# Side-chain replacements in a minibinder against Arabidopsis ATG8h

Target, autophagy-related protein 8h from Arabidopsis thaliana: MGIVVKSFKDQFSSDERLKESNNIIAKYPDRIPVIIEKYSNADLPDMEKNKYLVPRDMTVGHFIHMLSKRMQLDPSKALFVFVHNTLPQTASRMDSLYNTFKEEDGFLYMCYSTEKTFG

Starting minibinder, 89 residues: SEEEFAEELVEELKDFLKEKGDEISDDIKKLVKKLIKYVKKEDKEKADEIFDKLMKKVRKGELDKYKDAKEYLKYLLYMAAMLIYAPNN

Co-folded model of the target and the binder:
């Protein structure tokens, strides 16, 4: 029996997601609402929570580090985070990525993988 | 696990107080001690209040004289954000 883990977009309608992001932004104007999901078959743990409200000035490098800590990854295990099939620079700020890549539902979508490429 | 992440955050906040106590104000020390308390109690609402106060002090420049302490506290506040502000759907 295979269980397919539903993505955030599969679990919630676009109206529900937009309502949630508007509520988040109203309550936490200095935070970025991020959805982070495992890329397909990556050999990495599933995370219990895939929705995070990160400070605007947090960098991608900070975010990757914190995800690695939450997953308790071995230091030898590579972790890469992608936005729209792009590997962002680790020095990029999360608010800059949000302004560039946020979707119509108000969330920034990212995925994590063990590889630098989709393939 | 989230519990292990929270325990690590508590330990690092304690280390921060021990290592950087002479470089931070009494107000910041009290707030960090409160953050430790509320993370251990799993009181996310009160932890959020303390997080906000600490982040405002950092952004206001209260630690600008001590860059190492400033960056250390910012790191710990980023870690706290990954715990406090990961709401259930």
């Amino acid at each position: 029996m295979g269980i397919v883990v539903k993505s955030f977009k599969d679990q919630f309608s676009s109206d529900e997601r937009l309502k949630e992001s508007n509520n988040i932004i109203a309550k936490y104007p200095d935070r970025i609402p991020v959805i982070i999901e495992k890329y397909s078959n990556a050999d990495l743990p599933d995370m219990e929570k895939n929705k995070y409200l990160v400070p605007r000035d947090m960098t991608v490098g900070h975010f990757i580090h914190m995800l690695s800590k939450r997953m308790q990854l071995d230091p030898s295990k590579a972790l890469f985070v992608f936005v729209h099939n792009t590997l962002p620079q680790t020095a990029s700020r999360m608010d800059s990525l949000y302004n560039t890549f946020k979707e119509e539902d108000g969330f920034l979508y990212m995925c994590y993988s063990t590889e630098k490429t989709f393939g | 696990s989230e519990e292990e992440f929270a325990e690590e955050l508590v330990e690092e906040l304690k280390d921060f107080l021990k290592e950087k106590g002479d470089e931070i104000s009494d107000d910041i020390k009290k707030l960090v001690k409160k953050l430790i308390k509320y993370v251990k109690k799993e009181d996310k609402e009160k932890a959020d209040e303390i997080f906000d106060k600490l982040m405002k002090k950092v952004r206001k420049g209260e630690l600008d004289k001590y860059k190492d302490a400033k960056e250390y506290l910012k790191y710990l506040l980023y870690m706290a954000a990954m715990l406090i502000y990961a709401p259930n759907n």

The site combined a hydrophobic patch (target Y52, M58, F63, M66 and L67), a strand carrying target K51 and L53, and a basic rim (target R31, K49, K69 and R70). The binder's fourth helix covered the patch, its C-terminal loop followed the strand, and helices 1 and 3 met the rim.

All structures and outcomes here were computed, and none was measured in an experiment. Each design was made from, and compared with, the baseline, meaning the best design up to that point. Replacements always refer to the binder.

## F51Y + M82L + N88W

This design came out behind the starting sequence in the prediction. In helix 4, leucine 82 kept part of methionine's footprint but no longer packed against target L67 and R70. Tyrosine 51 lay against target R31 as phenylalanine had, while tryptophan 88 reached new surface around target F8 and F12. Poorer filling of the patch may have outweighed that addition, though the replacements were not separated.

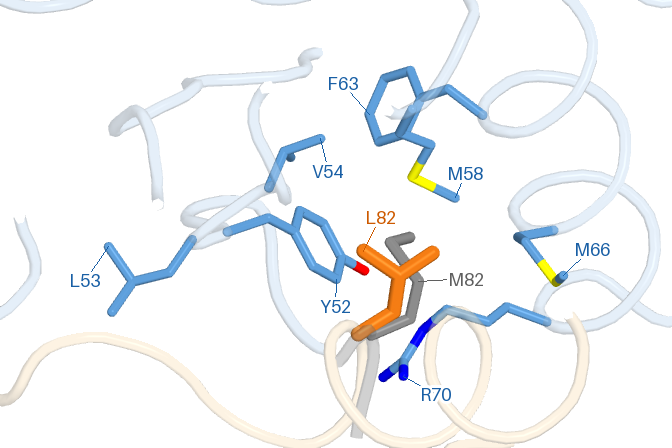
M82L among target Y52, M58, F63 and M66, with the old side chain in gray, the new one in orange and target residues in blue. Throughout, dashed lines are the polar contacts of just the one model drawn; a bond that most other predictions lack is treated as absent in the text.

## K20Y + V39I

The pair gave a predicted loss. Neither position, in helices 1 and 2 respectively, had a stable target contact before or after. Salt bridges from binder E2 to target K49 and from binder E12 to target K69 disappeared, suggesting an indirect effect on how helix 1 sat.

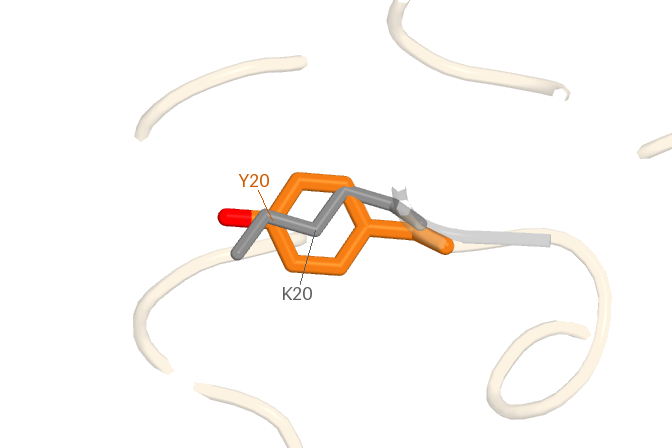
K20Y, with no target residue near enough to be shown.

## E12I + M79E

This was expected to be a much weaker binder. Isoleucine 12 gave up helix 1's E12 salt bridge to target K69, and glutamate 79 formed one from helix 4 instead. That put a carboxylate against target M66, where the cost of shedding water may have exceeded the benefit of the ion pair.

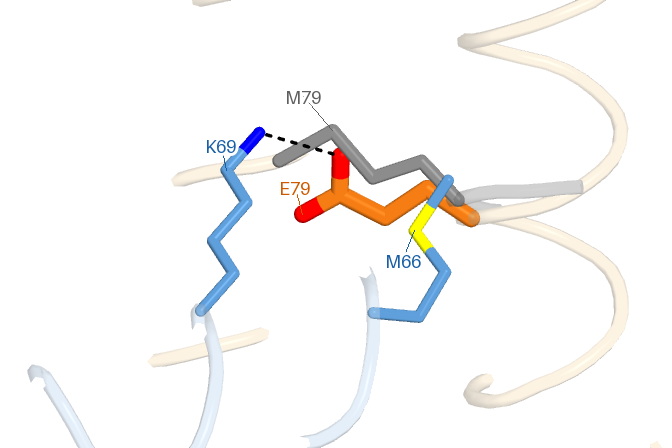
M79E beside target M66 and K69.

## F5Y + M79Y

The two tyrosines brought a predicted loss. Position 5 still rested on target K69 and R70, and position 79 on target M66 and K69. However, binder E2 and E8 lost their salt bridges to target R70 and K69, so the larger side chains may have disturbed charge pairing along the rim.

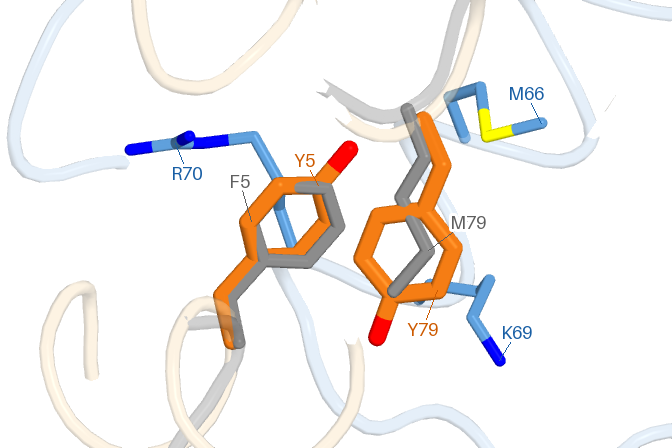
F5Y and M79Y with target M66, K69 and R70.

## F5D + P87Y

This design came out slightly ahead in the prediction and became the baseline. Aspartate 5 gave up phenylalanine's packing and only grazed target R70. In the loop, tyrosine 87 kept proline's contacts with target K51 and L53 and added backbone hydrogen bonds to target N50 and K51. Proline has no amide hydrogen to donate, so replacing it plausibly helped the loop pair with the strand.

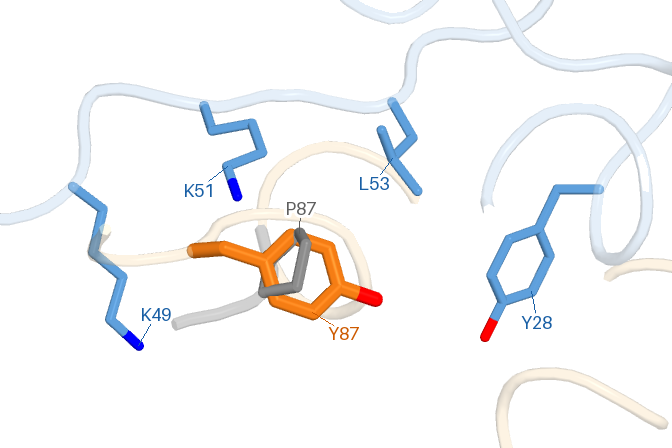
P87Y near target Y28, K49, K51 and L53.

## R59K + Y87L

The prediction was essentially unchanged, and the baseline stayed. In helix 3, lysine 59 lost arginine's salt bridges to target D30 and D57 but also escaped the like charge of target R56. Leucine 87 retained the packing and the backbone bond to target K51, suggesting that a ring was unnecessary there.

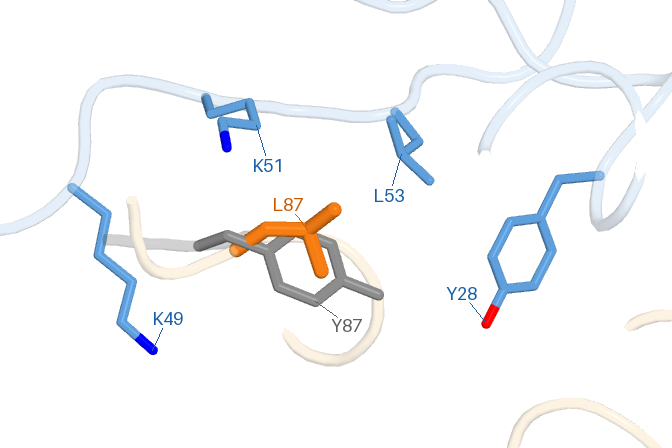
Y87L alongside target K51 and L53.

## G21D + D52N + R59K

The three replacements produced a predicted gain and were carried forward. Asparagine 52, in helix 3, exchanged a salt bridge with target R31 for a hydrogen bond, and position 21 remained off the interface. Lysine 59 again withdrew from the target, while binder Y78 regained a hydrogen bond to target D57. Those last two changes had also occurred in the previous design without a gain, so the contacts did not settle the cause.

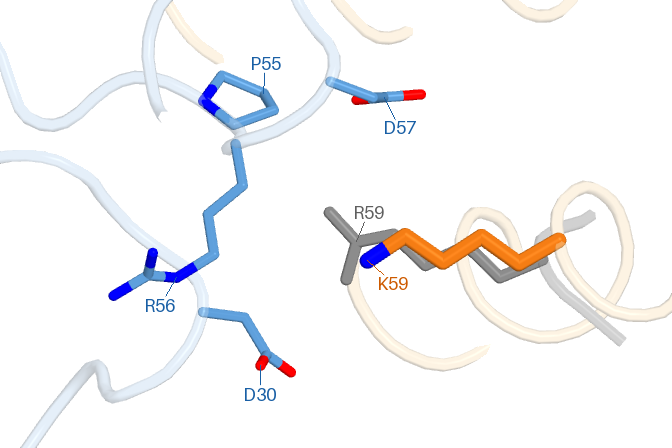
R59K with target D30, R56 and D57.

## D48I + Y75S

A large predicted loss followed, and the binder could not be placed reliably on the target. In the baseline, binder D48 had only brushed target Y28 and R31, whereas Y75 in helix 4 had covered target H65 and M66 and hydrogen-bonded to the histidine. Serine's inability to cover that surface was a likely cause, although it was not tested alone.

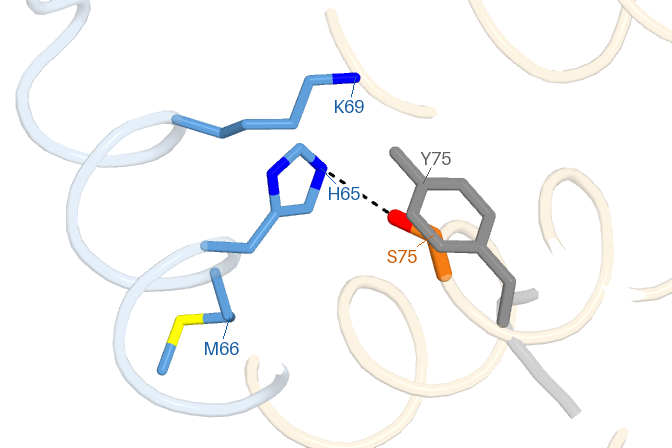
Y75S near target H65, M66 and K69.

## D21G + Y87L + N88D

This design finished level with the baseline in the prediction and was not kept. Aspartate 88 turned packing against target K49 into a salt bridge and gained a backbone hydrogen bond to target K51. Leucine 87 held on to the strand, and position 21 still made no steady contact. The added polar bonds brought no net benefit in this combination.

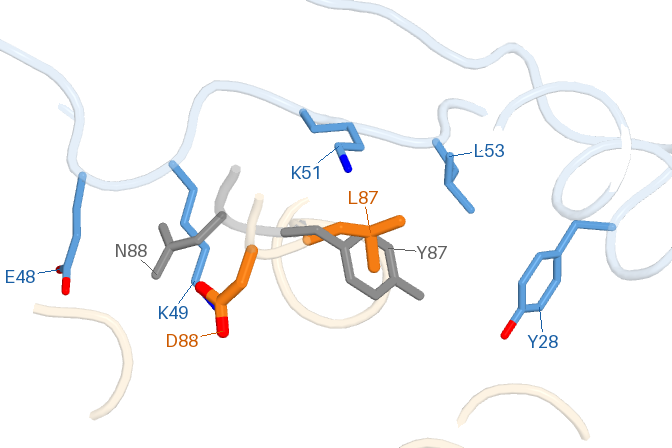
Y87L and N88D beside target K49, K51 and L53.

## K44Y + M82P + Y87I

The design fell far behind in the prediction, with no dependable binding geometry. Tyrosine 44 removed a positive charge near target K49, and isoleucine 87 kept that position hydrophobic. Proline 82 was the most suspect replacement, since it removed a long side chain from the patch and would tend to break helix 4.

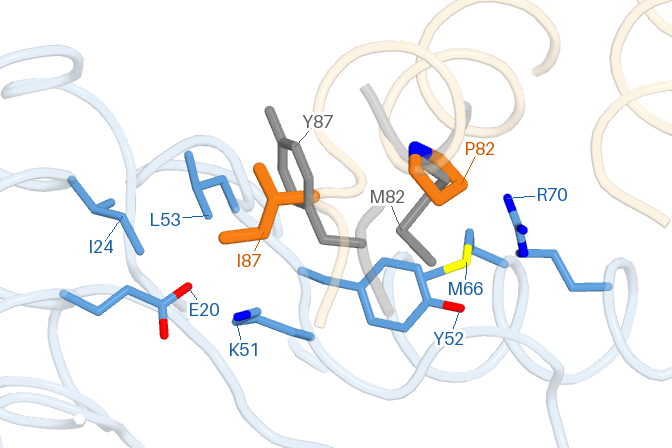
M82P and Y87I with target K51, Y52, L53, M66 and R70.

## M82W + N88D

This combination was expected to bind much more weakly. Tryptophan 82 still touched most of the patch but lost target M58 and the backbone hydrogen bond to target R70. Binder Y75 and Y78 also lost contacts, as though the bulky ring had displaced helix 4. Aspartate 88 lay against target K49 and had been tolerated earlier, making it the less likely cause.

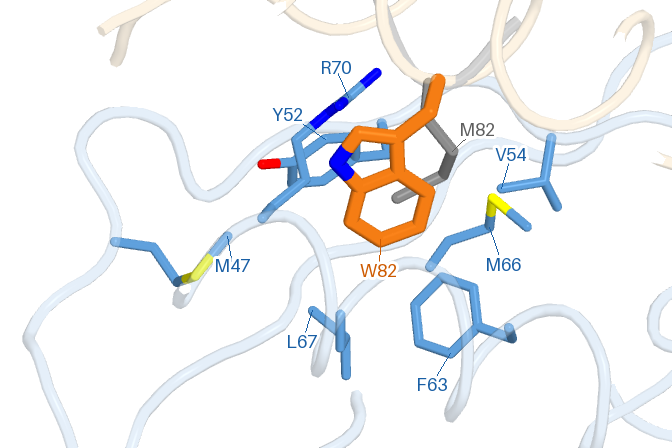
M82W among target Y52, F63, M66, L67 and R70.

## E45D + Y87L

A slight predicted gain made this the new baseline. Leucine 87 kept its backbone bond to target K51 and extended its hydrophobic contacts to target I24, while aspartate 45 in helix 3 just reached target K27. Two earlier designs containing Y87L had been neutral, so the gain could not be assigned to leucine alone.

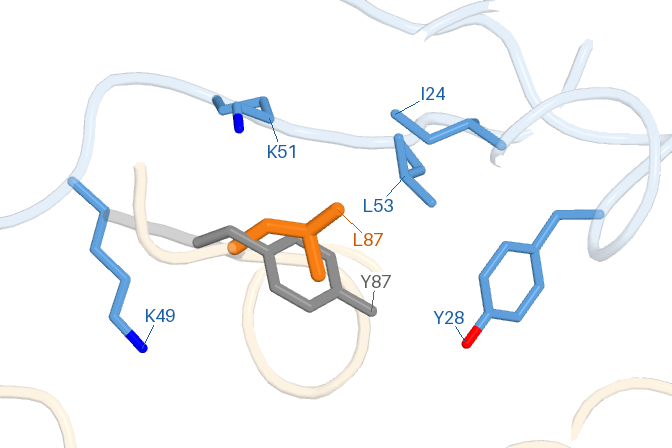
Y87L with target I24, K51 and L53.

## D5F + D27E + N88D

This was expected to be a stronger binder, and all three replacements entered the baseline. Restored phenylalanine 5 traded a salt bridge with target R70 for packing against target K69 and R70, whose long side chains offer nonpolar surface as well as charge. Binder E12 recovered its salt bridge to target K69, and aspartate 88 formed one with target K49. Position 27, in helix 2, stayed clear of the target. Either end of the binder could have contributed.

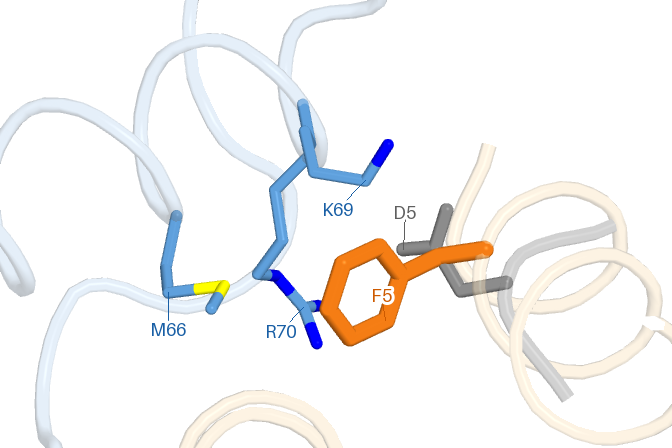
D5F beside target M66, K69 and R70.

## E4Y + M82Y

The result was a large predicted loss. Tyrosine 4 leaned on target Q72 as glutamate had. Tyrosine 82, like tryptophan before it, lost target M58 and the backbone bond to target R70. The repeated pattern suggested that a rigid ring fitted the patch less well than flexible methionine.

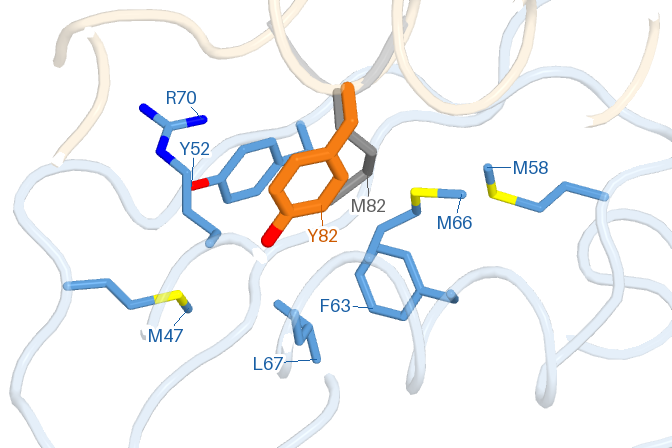
M82Y among target Y52, M58, F63, M66 and R70.

## K18E + A86S + L87Y

These replacements made no appreciable difference to the prediction and were not retained. Position 18 lay outside the interface, and serine 86 matched alanine's contacts with target K49 and Y52. Tyrosine 87 preserved both the backbone pairing and the packing, again appearing nearly interchangeable with leucine.

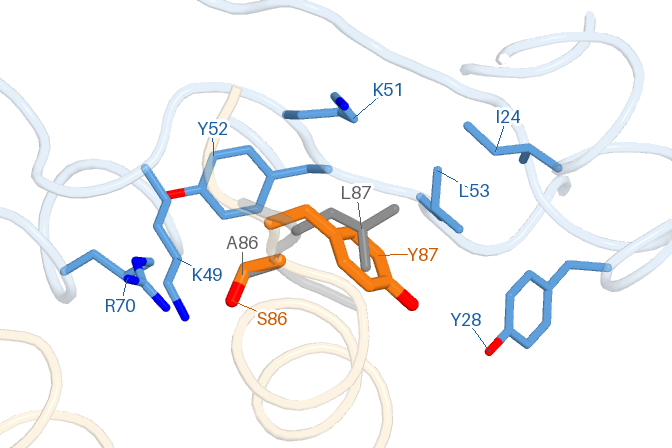
L87Y and A86S near target K49, K51, Y52 and L53.

## F51Y + L87G

This design came out behind in the prediction. Tyrosine 51 stayed against target R31. Glycine 87 kept the backbone bond to target K51 but had no side chain to rest on target K51 and L53. Lost packing and a looser loop were plausible causes, although F51Y appeared only in losing designs and may have shared the blame.

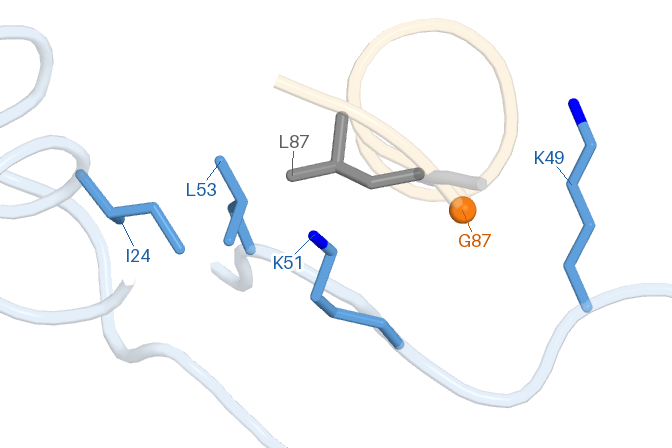
L87G with target I24, K49, K51 and L53.

## The final design and what the target wants

The best design was the baseline set by D5F + D27E + N88D: SEEEFAEELVEELKDFLKEKDDEISDEIKKLVKKLIKYVKKEDKDKADEIFNKLMKKVKKGELDKYKDAKEYLKYLLYMAAMLIYALDN

It differed from the start by G21D + D27E + E45D + D52N + R59K + P87L + N88D and came out far ahead of it in the prediction, with a confidently modelled interface.

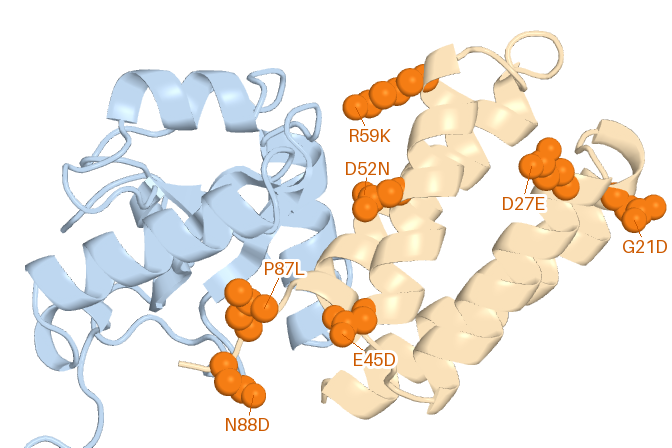
The final complex, with the target in pale blue, the binder in pale orange and side chains that differ from the start as orange spheres.

The predictions favored an interface built on binder helix 4, with flexible methionine 82 in the hydrophobic patch, methionine 79 beside it and tyrosine 75 over target H65 and M66. Binder Y78 and Y85 also supplied packing and hydrogen bonds but were never varied. At position 87, they favored leucine or tyrosine, which could both pair with the target strand and pack against it. The basic rim was best matched by binder F5 together with acidic E2, E8, E12 and D88.

The predictions disfavored designs with leucine, proline or a large aromatic at 82, glutamate or tyrosine at 79, serine at 75, or glycine at 87. Each of these came with other replacements, so the preferences remained inferences, with the most consistent support for keeping methionine 82.